User: The target is a STAS domain-containing protein from Rhodospirillales.

Target sequence: MQAAERTYPVDVPGVGHFVFRKRLIRDQIRIQAEAVRITGGPTDDPDLKDISLAMATLIVLIKEAPAGWNVEYLDPLDRDVSAELWKVFGALRVAEDRFRGGA

Starting nanobody, numbered sequentially: QVQLVESGGGSVQAGGSLRLSCAASGNIDGILAMGWFRQAPGKEREGVAALGTIFDRTYYADSVKGRFTVSLDNAKNTVYLQMNSLKPEDTALYYCAASKDYYQGEVLLPENYDYWGQGTQVTVSA

Backbone model:
């Protein structure tokens, strides 16, 4: 069986070059668990749900990131750095749509 | 370079409805927010309704909640504003806007948008 992990590169304008893992079913489970860990439990706050899911997805799916870039260390008081999270996550979503195959 | 083309403006009596459309074209990859803004004579441009494209999360000014609905058709790259129960106070020039940046909680602020349409007039008579 193929042991090599499927990955793909994404250039994120203004942020840098990333390599993401192809999302599998087990990754969805890991992402949900990580999102709950980030919030410290379930939440009904839509903004907290969105940012925790975005962070969790990037934690699980990023294989390579620019030097010094880490989603867990982004400064929340810096608007431009916080906005980088959304740029990277948005770029991942676009790339995943392109690679879902399917046609 | 993103081009935004609005349509659907016009005149209507109070209580009526209008639907605005905004088609996005050009280099639209990476748009993270789209929205509708309005400017009445002598007033500053204000946010009316907007959405973040990642989670399809919608945001509304308090003055339009329950009356206006913003939506996105990803296949057509078109954002809509359905305006119901229109009031004379809704009379304004309505603009479509888009941004490649997303500032959670601040999507109704005009200064966060880089691309703008030409505007379409909405006039609501008593």
């Amino acid at each position: 069986m193929q042991a090599a992990e499927r990955t793909y590169p994404v250039d994120v304008p203004g942020v840098g070059h990333f390599v993401f893992r192809k999302r599998l079913i087990r990754d969805q489970i890991r992402i949900q668990a990580e999102a709950v860990r980030i919030t410290g439990g379930p939440t009904d706050d839509p903004d907290l749900k969105d940012i925790s899911l975005a962070m969790a997805t990037l934690i699980v799916l990023i294989k390579e990131a620019p030097a010094g870039w880490n989603v867990e260390y982004l400064d929340p008081l810096d608007r431009d750095v916080s906005a980088e999270l959304w740029k990277v996550f948005g770029a991942l979503r676009v790339a995943e749509d392109r690679f879902r195959g399917g046609a | 370079q993103v081009q935004l083309v609005e349509s659907g403006g016009g005149s209507v009596q109070a209580g009526g409805s209008l639907r605005l459309s905004c088609a996005a074209s050009g280099n639209i990859d990476g748009i993270l927010a789209m929205g509708w803004f309005r400017q009445a004579p002598g007033k500053e441009r204000e946010g009316v309704a907007a959405l973040g494209t990642i989670f399809d999360r919608t945001y509304y000014a308090d003055s339009v909640k329950g009356r206006f609905t913003v939506s996105l058709d990803n296949a057509k790259n078109t954002v809509y504003l359905q305006m119901n129960s229109l009031k004379p106070e809704d009379t304004a020039l309505y603009y479509c806007a888009a941004s490649k940046d997303y500032y959670q909680g601040e999507v109704l602020l005009p200064e966060n948008y880089d691309y703008w349409g030409q505007g379409t007039q909405v006039t609501v008579s008593a």

Model: All structures and binding effects here are computed predictions, not measurements.

User: What happens in the first round, with I54M and R57K in CDR2?

Model: The pair scores far below the starting design, which remains the baseline. The binder's Ile54 packs against the target's Trp86, Phe89 and Gly90, with a backbone hydrogen bond to Arg93. Its Arg57 rests on the target's Pro46 and forms a salt bridge with Asp50. The variant has no reliable pose, and either mutation could be responsible.

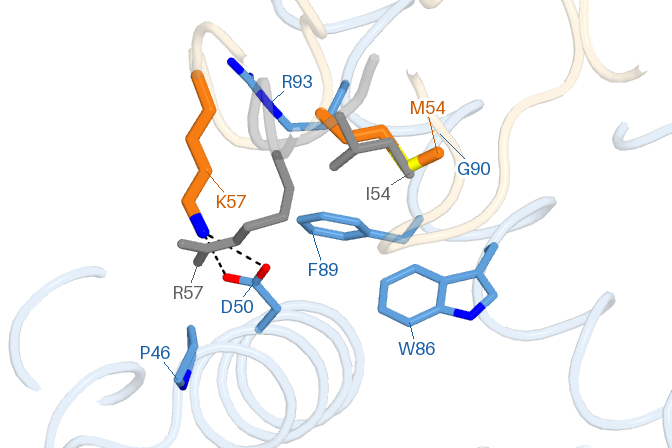
I54M and R57K near the target's Asp50, Trp86 and Phe89, with old side chains gray, new ones orange and target residues blue. Only one of the repeated predictions is pictured each time, with dashes for its possible hydrogen bonds; the text follows the consensus of the predictions, so the two can differ.

User: And Y103A, in CDR3?

Model: It is predicted to bind much more weakly. Tyr103 lies against the target's Arg79 and Ala83, and with alanine no convincing complex forms. A methyl group probably cannot cover the surface that the ring does.

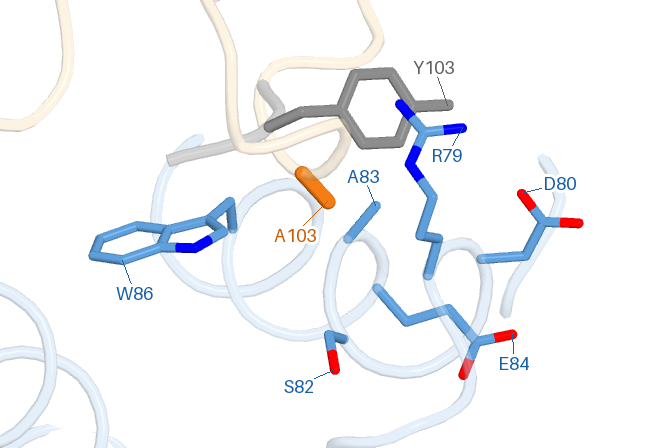
Y103A laid onto the earlier pose, by the target's Arg79 and Ala83.

User: How does L32I in CDR1 fare?

Model: Far below the baseline. Leu32 packs against the target's Trp86 and Lys87, while the isoleucine variant finds no dependable placement. Both residues are hydrophobic and equal in size, but isoleucine branches closer to the backbone, so shape appears to matter here.

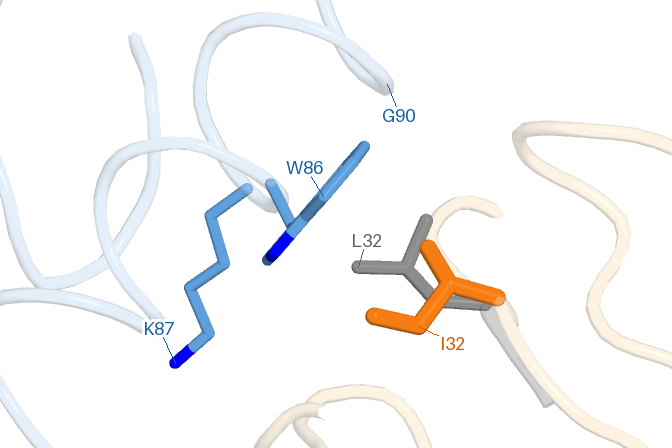
L32I laid onto the earlier pose, beside the target's Trp86 and Lys87.

User: What about S99G in CDR3?

Model: This is predicted to bind more tightly and becomes the baseline. Neither serine nor glycine touches the target consistently, but the binder's Tyr59 now packs against the target's Asp47 and hydrogen bonds to it. Glycine allows more backbone conformations, so it may let the nanobody settle differently.

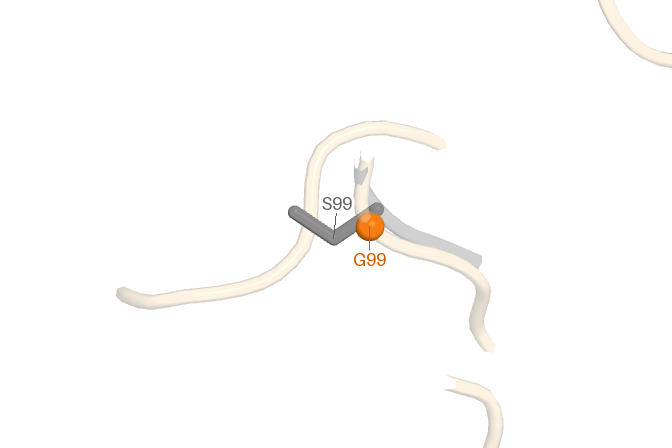
S99G, with no target residue close enough to be drawn.

User: With Gly99 in place, what does I54L do?

Model: It scores about level with the baseline, so Ile54 stays. Both side chains pack against the target's Phe89 and Gly90. Leucine also shows a backbone hydrogen bond to Arg93, without a net gain. This site seems to tolerate the difference in branching.

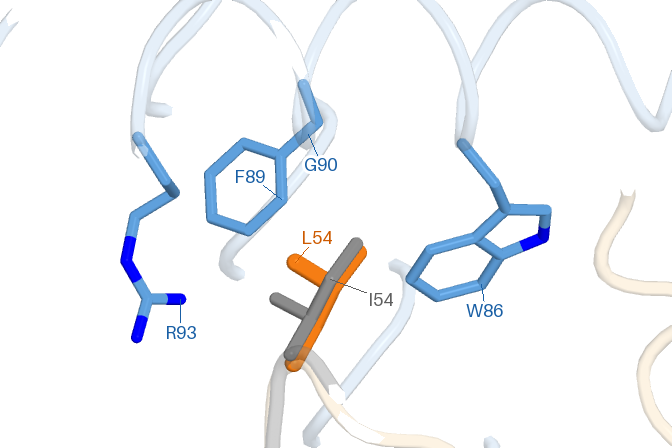
I54L beside the target's Phe89, Gly90 and Arg93.

User: And D101A in CDR3?

Model: Predicted binding is weaker, and the mutation is dropped. Asp101 forms a salt bridge with the target's Lys87, whereas alanine makes no lasting contact. Losing the charge pair is the likely cost.

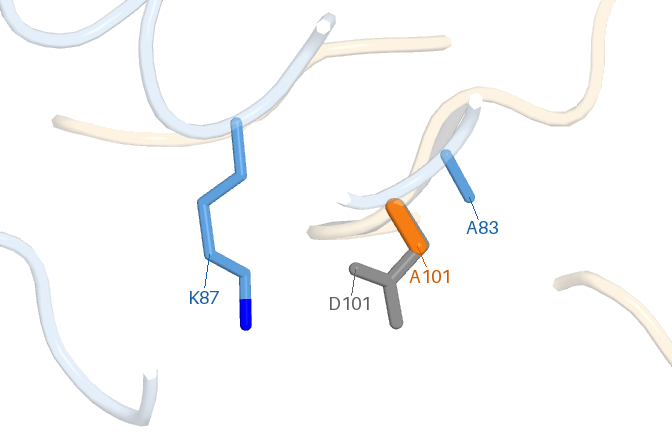
D101A near the target's Ala83 and Lys87.

User: How do R57L and Y59F do together in CDR2?

Model: They score far below the baseline. Leucine lacks the charge that pairs Arg57 with the target's Asp50, and phenylalanine lacks the hydroxyl that Tyr59 can offer to the target's Asp47. This acidic patch plausibly needs polar partners, but no trustworthy pose emerges and the two effects cannot be separated.

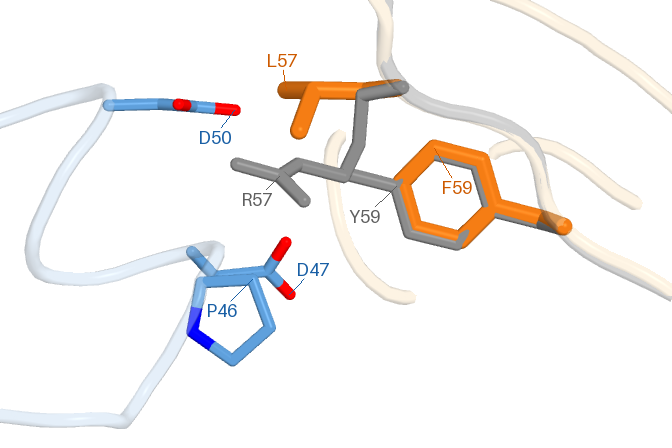
R57L and Y59F laid onto the earlier pose, near the target's Pro46, Asp47 and Asp50.

User: What if I54L is combined with R57K?

Model: The combination is predicted to bind much more weakly. Leu54 packs against the target's Trp86 and Gly90 instead of Phe89 and Gly90. Lys57 forms salt bridges with the target's Asp47 and Asp50 but gives up arginine's contact with Pro46. The binder's Tyr59 loses its hold on Asp47, while its Gln104 picks up the target's Ile51.

Since I54L alone was neutral, lysine is the likelier cause. Positive charge is apparently not enough, and arginine's flat guanidinium group may fit this spot better.

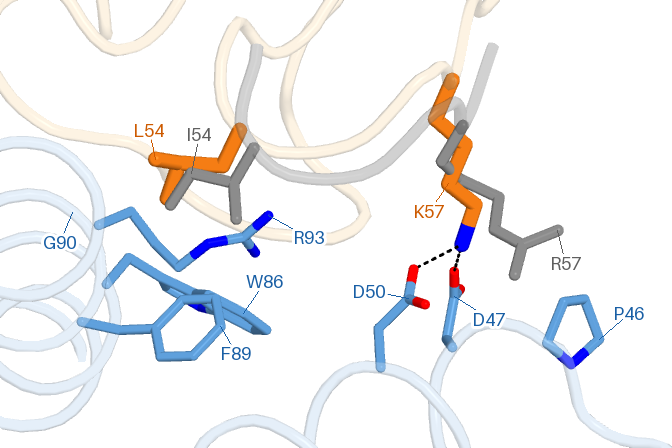
I54L and R57K among the target's Asp47, Asp50, Trp86 and Phe89.

User: What comes of D29W with L32M, both in CDR1?

Model: A score far below the baseline. Asp29 has no stable target contact at this stage, and Leu32 rests on the target's Trp86. The variant cannot be placed with confidence, so it is unclear whether the bulky tryptophan, the flexible methionine or both are at fault.

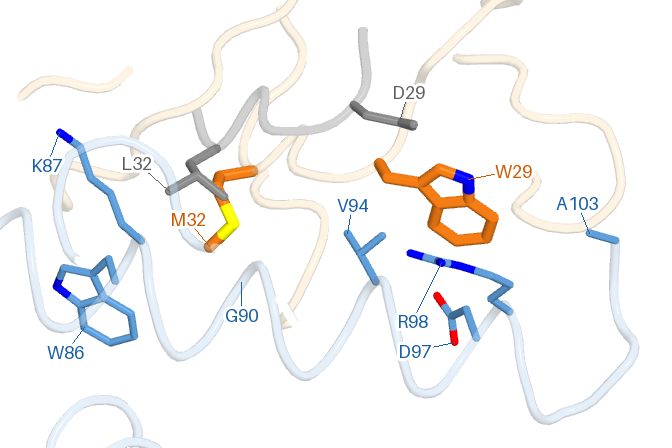
D29W and L32M near the target's Trp86, Lys87, Val94 and Arg98.

User: And L109I with N112D, in CDR3?

Model: This pair is predicted to bind more tightly, and both mutations join Gly99 in the baseline. Asn112 hydrogen bonds to the target's Arg79, and aspartate turns that into a salt bridge. Leu109 has no steady contact, and isoleucine only grazes the same arginine. The added charge is an appealing explanation, though this round does not isolate it.

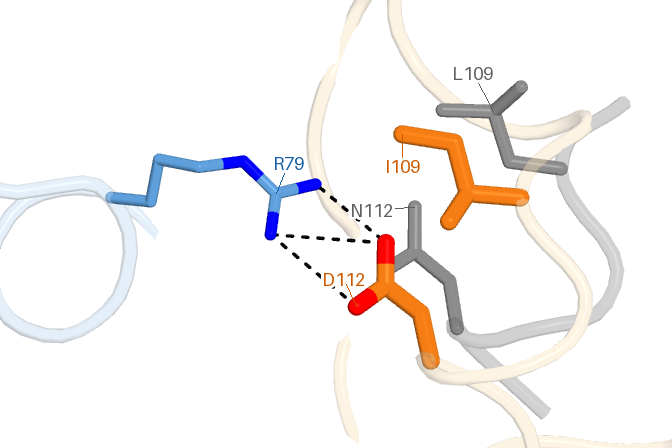
L109I and N112D around the target's Arg79.

User: How about D101L and Y102F in the same loop?

Model: They fall far below the new baseline, with no credible pose. Leucine cannot replace Asp101's salt bridge to the target's Lys87, and losing that charge already hurt in D101A. Phenylalanine keeps the ring that Tyr102 sets against the target's Trp86 but lacks its hydroxyl. Its share of the loss is unknown.

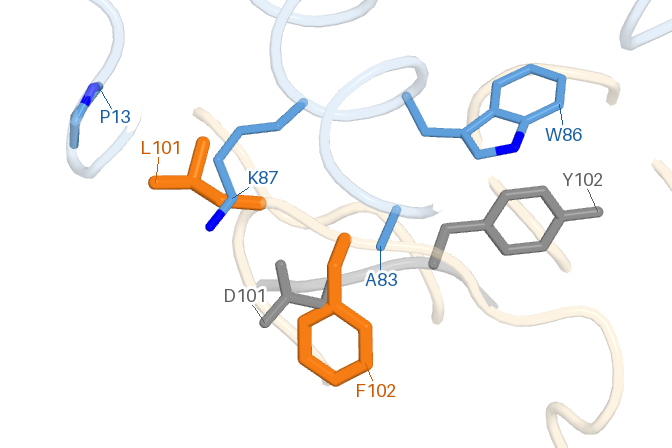
D101L and Y102F laid onto the earlier pose, by the target's Trp86 and Lys87.

User: What does D112N do, with Ile109 left in place?

Model: The variant is predicted to bind much more weakly, so Asp112 stays. The salt bridge with the target's Arg79 disappears, and this time asparagine keeps no steady contact. The binder's Gln104 also loses its packing against the target's Trp86. The two side chains are nearly the same shape, so this single mutation suggests that the negative charge matters.

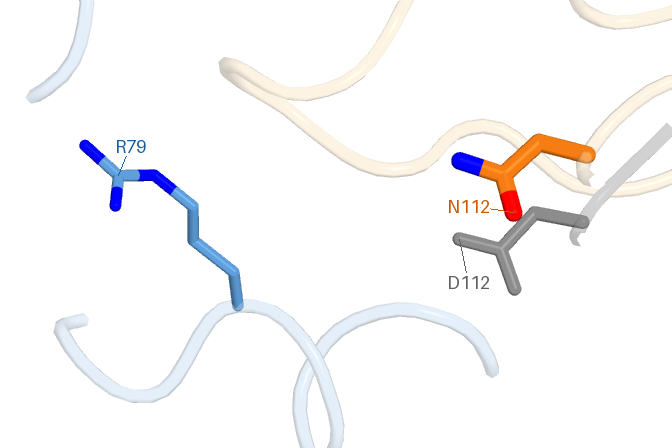
D112N beside the target's Arg79.

User: What about L32T in CDR1 with R57T in CDR2?

Model: The design scores far below the baseline. Threonine is shorter than Leu32, which packs against the target's Trp86 and Lys87, and it lacks the reach and charge that Arg57 brings to the target's Pro46 and Asp50. Either loss could explain why the model settles on no clear pose.

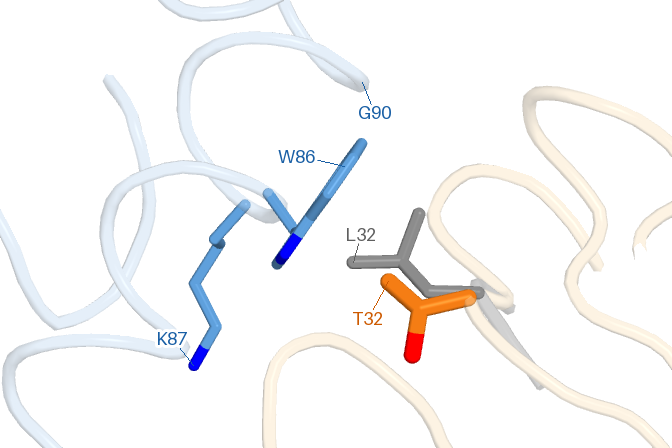
L32T laid onto the earlier pose, near the target's Trp86, Lys87 and Gly90.

User: And D29T together with I54L?

Model: Much weaker binding is predicted. In the current baseline, Asp29 forms a salt bridge with the target's Arg98, and Ile54 touches the target's Phe89. The variant's placement is uncertain. I54L was neutral on an earlier baseline, so suspicion falls on the lost charge at position 29, though D29T is not tested alone.

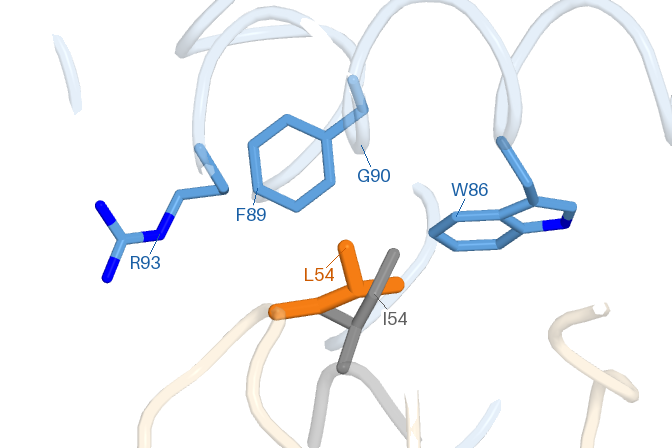
I54L near the target's Trp86, Phe89, Gly90 and Arg93.

User: How does Y59R fare?

Model: It lands far below the baseline. Tyr59 both packs against the target's Asp47 and hydrogen bonds to it. Arginine could in principle pair with that aspartate, yet it yields no reliable complex. The site may need the rigid ring and its hydroxyl more than an opposite charge.

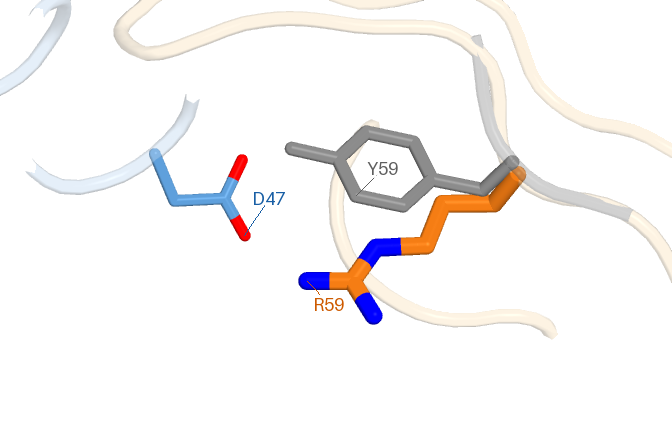
Y59R laid onto the earlier pose, beside the target's Asp47.

User: And Y102V?

Model: This is predicted to bind much more weakly, without a convincing pose. Tyr102 packs against the target's Trp86, and valine, although hydrophobic, is probably too short to replace that contact between rings.

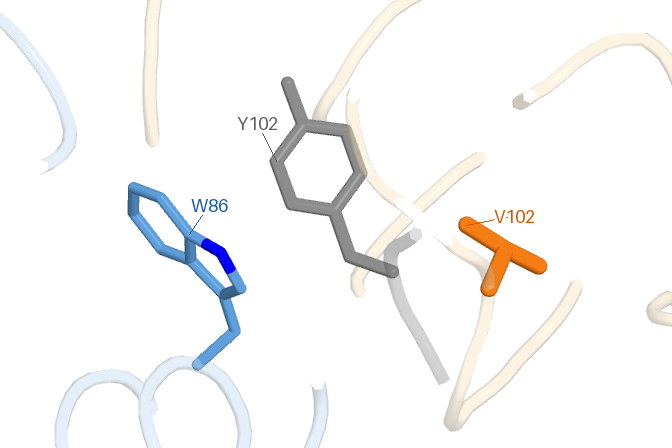
Y102V laid onto the earlier pose, next to the target's Trp86.

User: What happens with L32Y and I54N?

Model: Together they score far below the baseline. Tyrosine may crowd the spot where Leu32 meets the target's Trp86 and Lys87, while asparagine puts a polar amide where Ile54 touches the target's Phe89. No dependable pose is available to tell these possibilities apart.

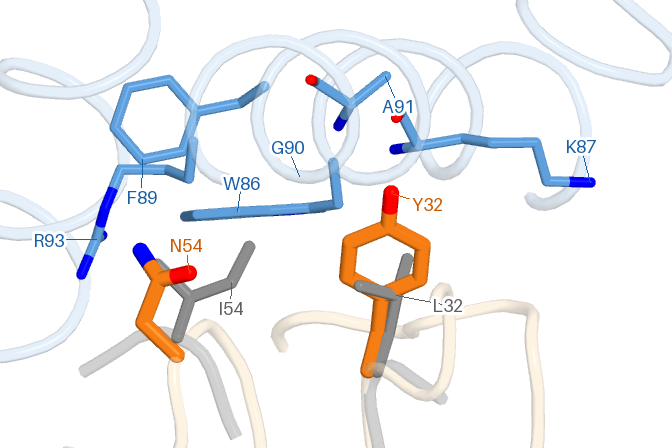
L32Y and I54N laid onto the earlier pose, by the target's Trp86, Lys87 and Phe89.

User: And I54P in CDR2 with K100E in CDR3?

Model: The pair is predicted to bind more tightly and becomes the baseline. Where Ile54 touches only the target's Phe89, proline packs against both Trp86 and Phe89, and its backbone hydrogen bonds to Arg93. Lys100 merely brushes the target's Lys87, whereas Glu100 makes a hydrogen bond to it involving the backbone.

Proline's compact ring may suit the aromatic patch and stiffen the loop, and glutamate may relieve repulsion between the two lysines. Neither is tested alone, so the gain belongs to the pair.

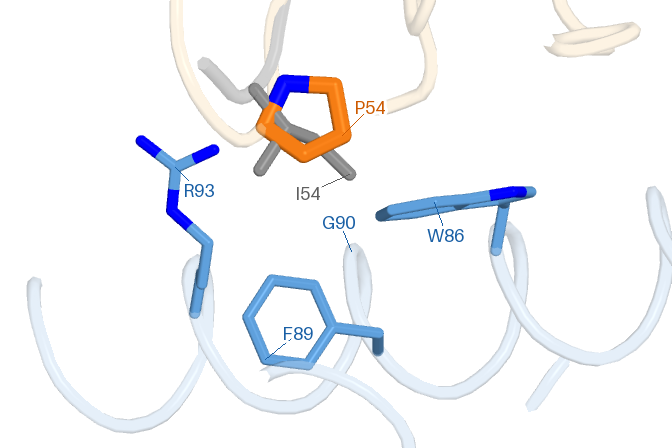
I54P beside the target's Trp86, Phe89 and Arg93.

User: Which design is best overall?

Model: The one carrying I54P, S99G, K100E, L109I and N112D. It scores far above the starting nanobody, and its interface is predicted with confidence.

Final sequence: QVQLVESGGGSVQAGGSLRLSCAASGNIDGILAMGWFRQAPGKEREGVAALGTPFDRTYYADSVKGRFTVSLDNAKNTVYLQMNSLKPEDTALYYCAAGEDYYQGEVLIPEDYDYWGQGTQVTVSA

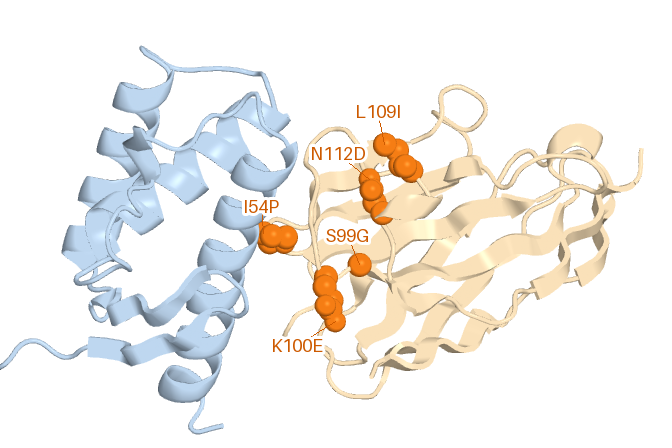
The final complex, with the target pale blue, the binder pale orange and the side chains that differ from the start as orange spheres.

User: What does this target want from a binder?

Model: The predictions favor close-fitting hydrophobic side chains around the target's helical Trp86 and Phe89. The binder covers them with Pro54, Phe55 and Tyr102, although Phe55 is never varied. Nearby, its Leu32 packs against the target's Lys87, and its Tyr103 against Arg79 and Ala83.

Around that core, they favor acidic residues facing the target's basic ones: Asp101 for Lys87, Asp112 and the untested Glu106 for Arg79, and probably Asp29 for Arg98. The target's acidic patch is best served by arginine at binder position 57, opposite Asp50, and tyrosine at 59, opposite Asp47. Glycine is preferred to serine at binder position 99, apparently for an indirect reason.

The predictions argue against shrinking the binder's Tyr102 or Tyr103, neutralizing its Asp101 or Asp112, and trading its Tyr59 for arginine. Even similar residues deserve caution, since every variant that replaces Leu32 or Arg57 scores far below its baseline, including those with isoleucine at 32 or lysine at 57.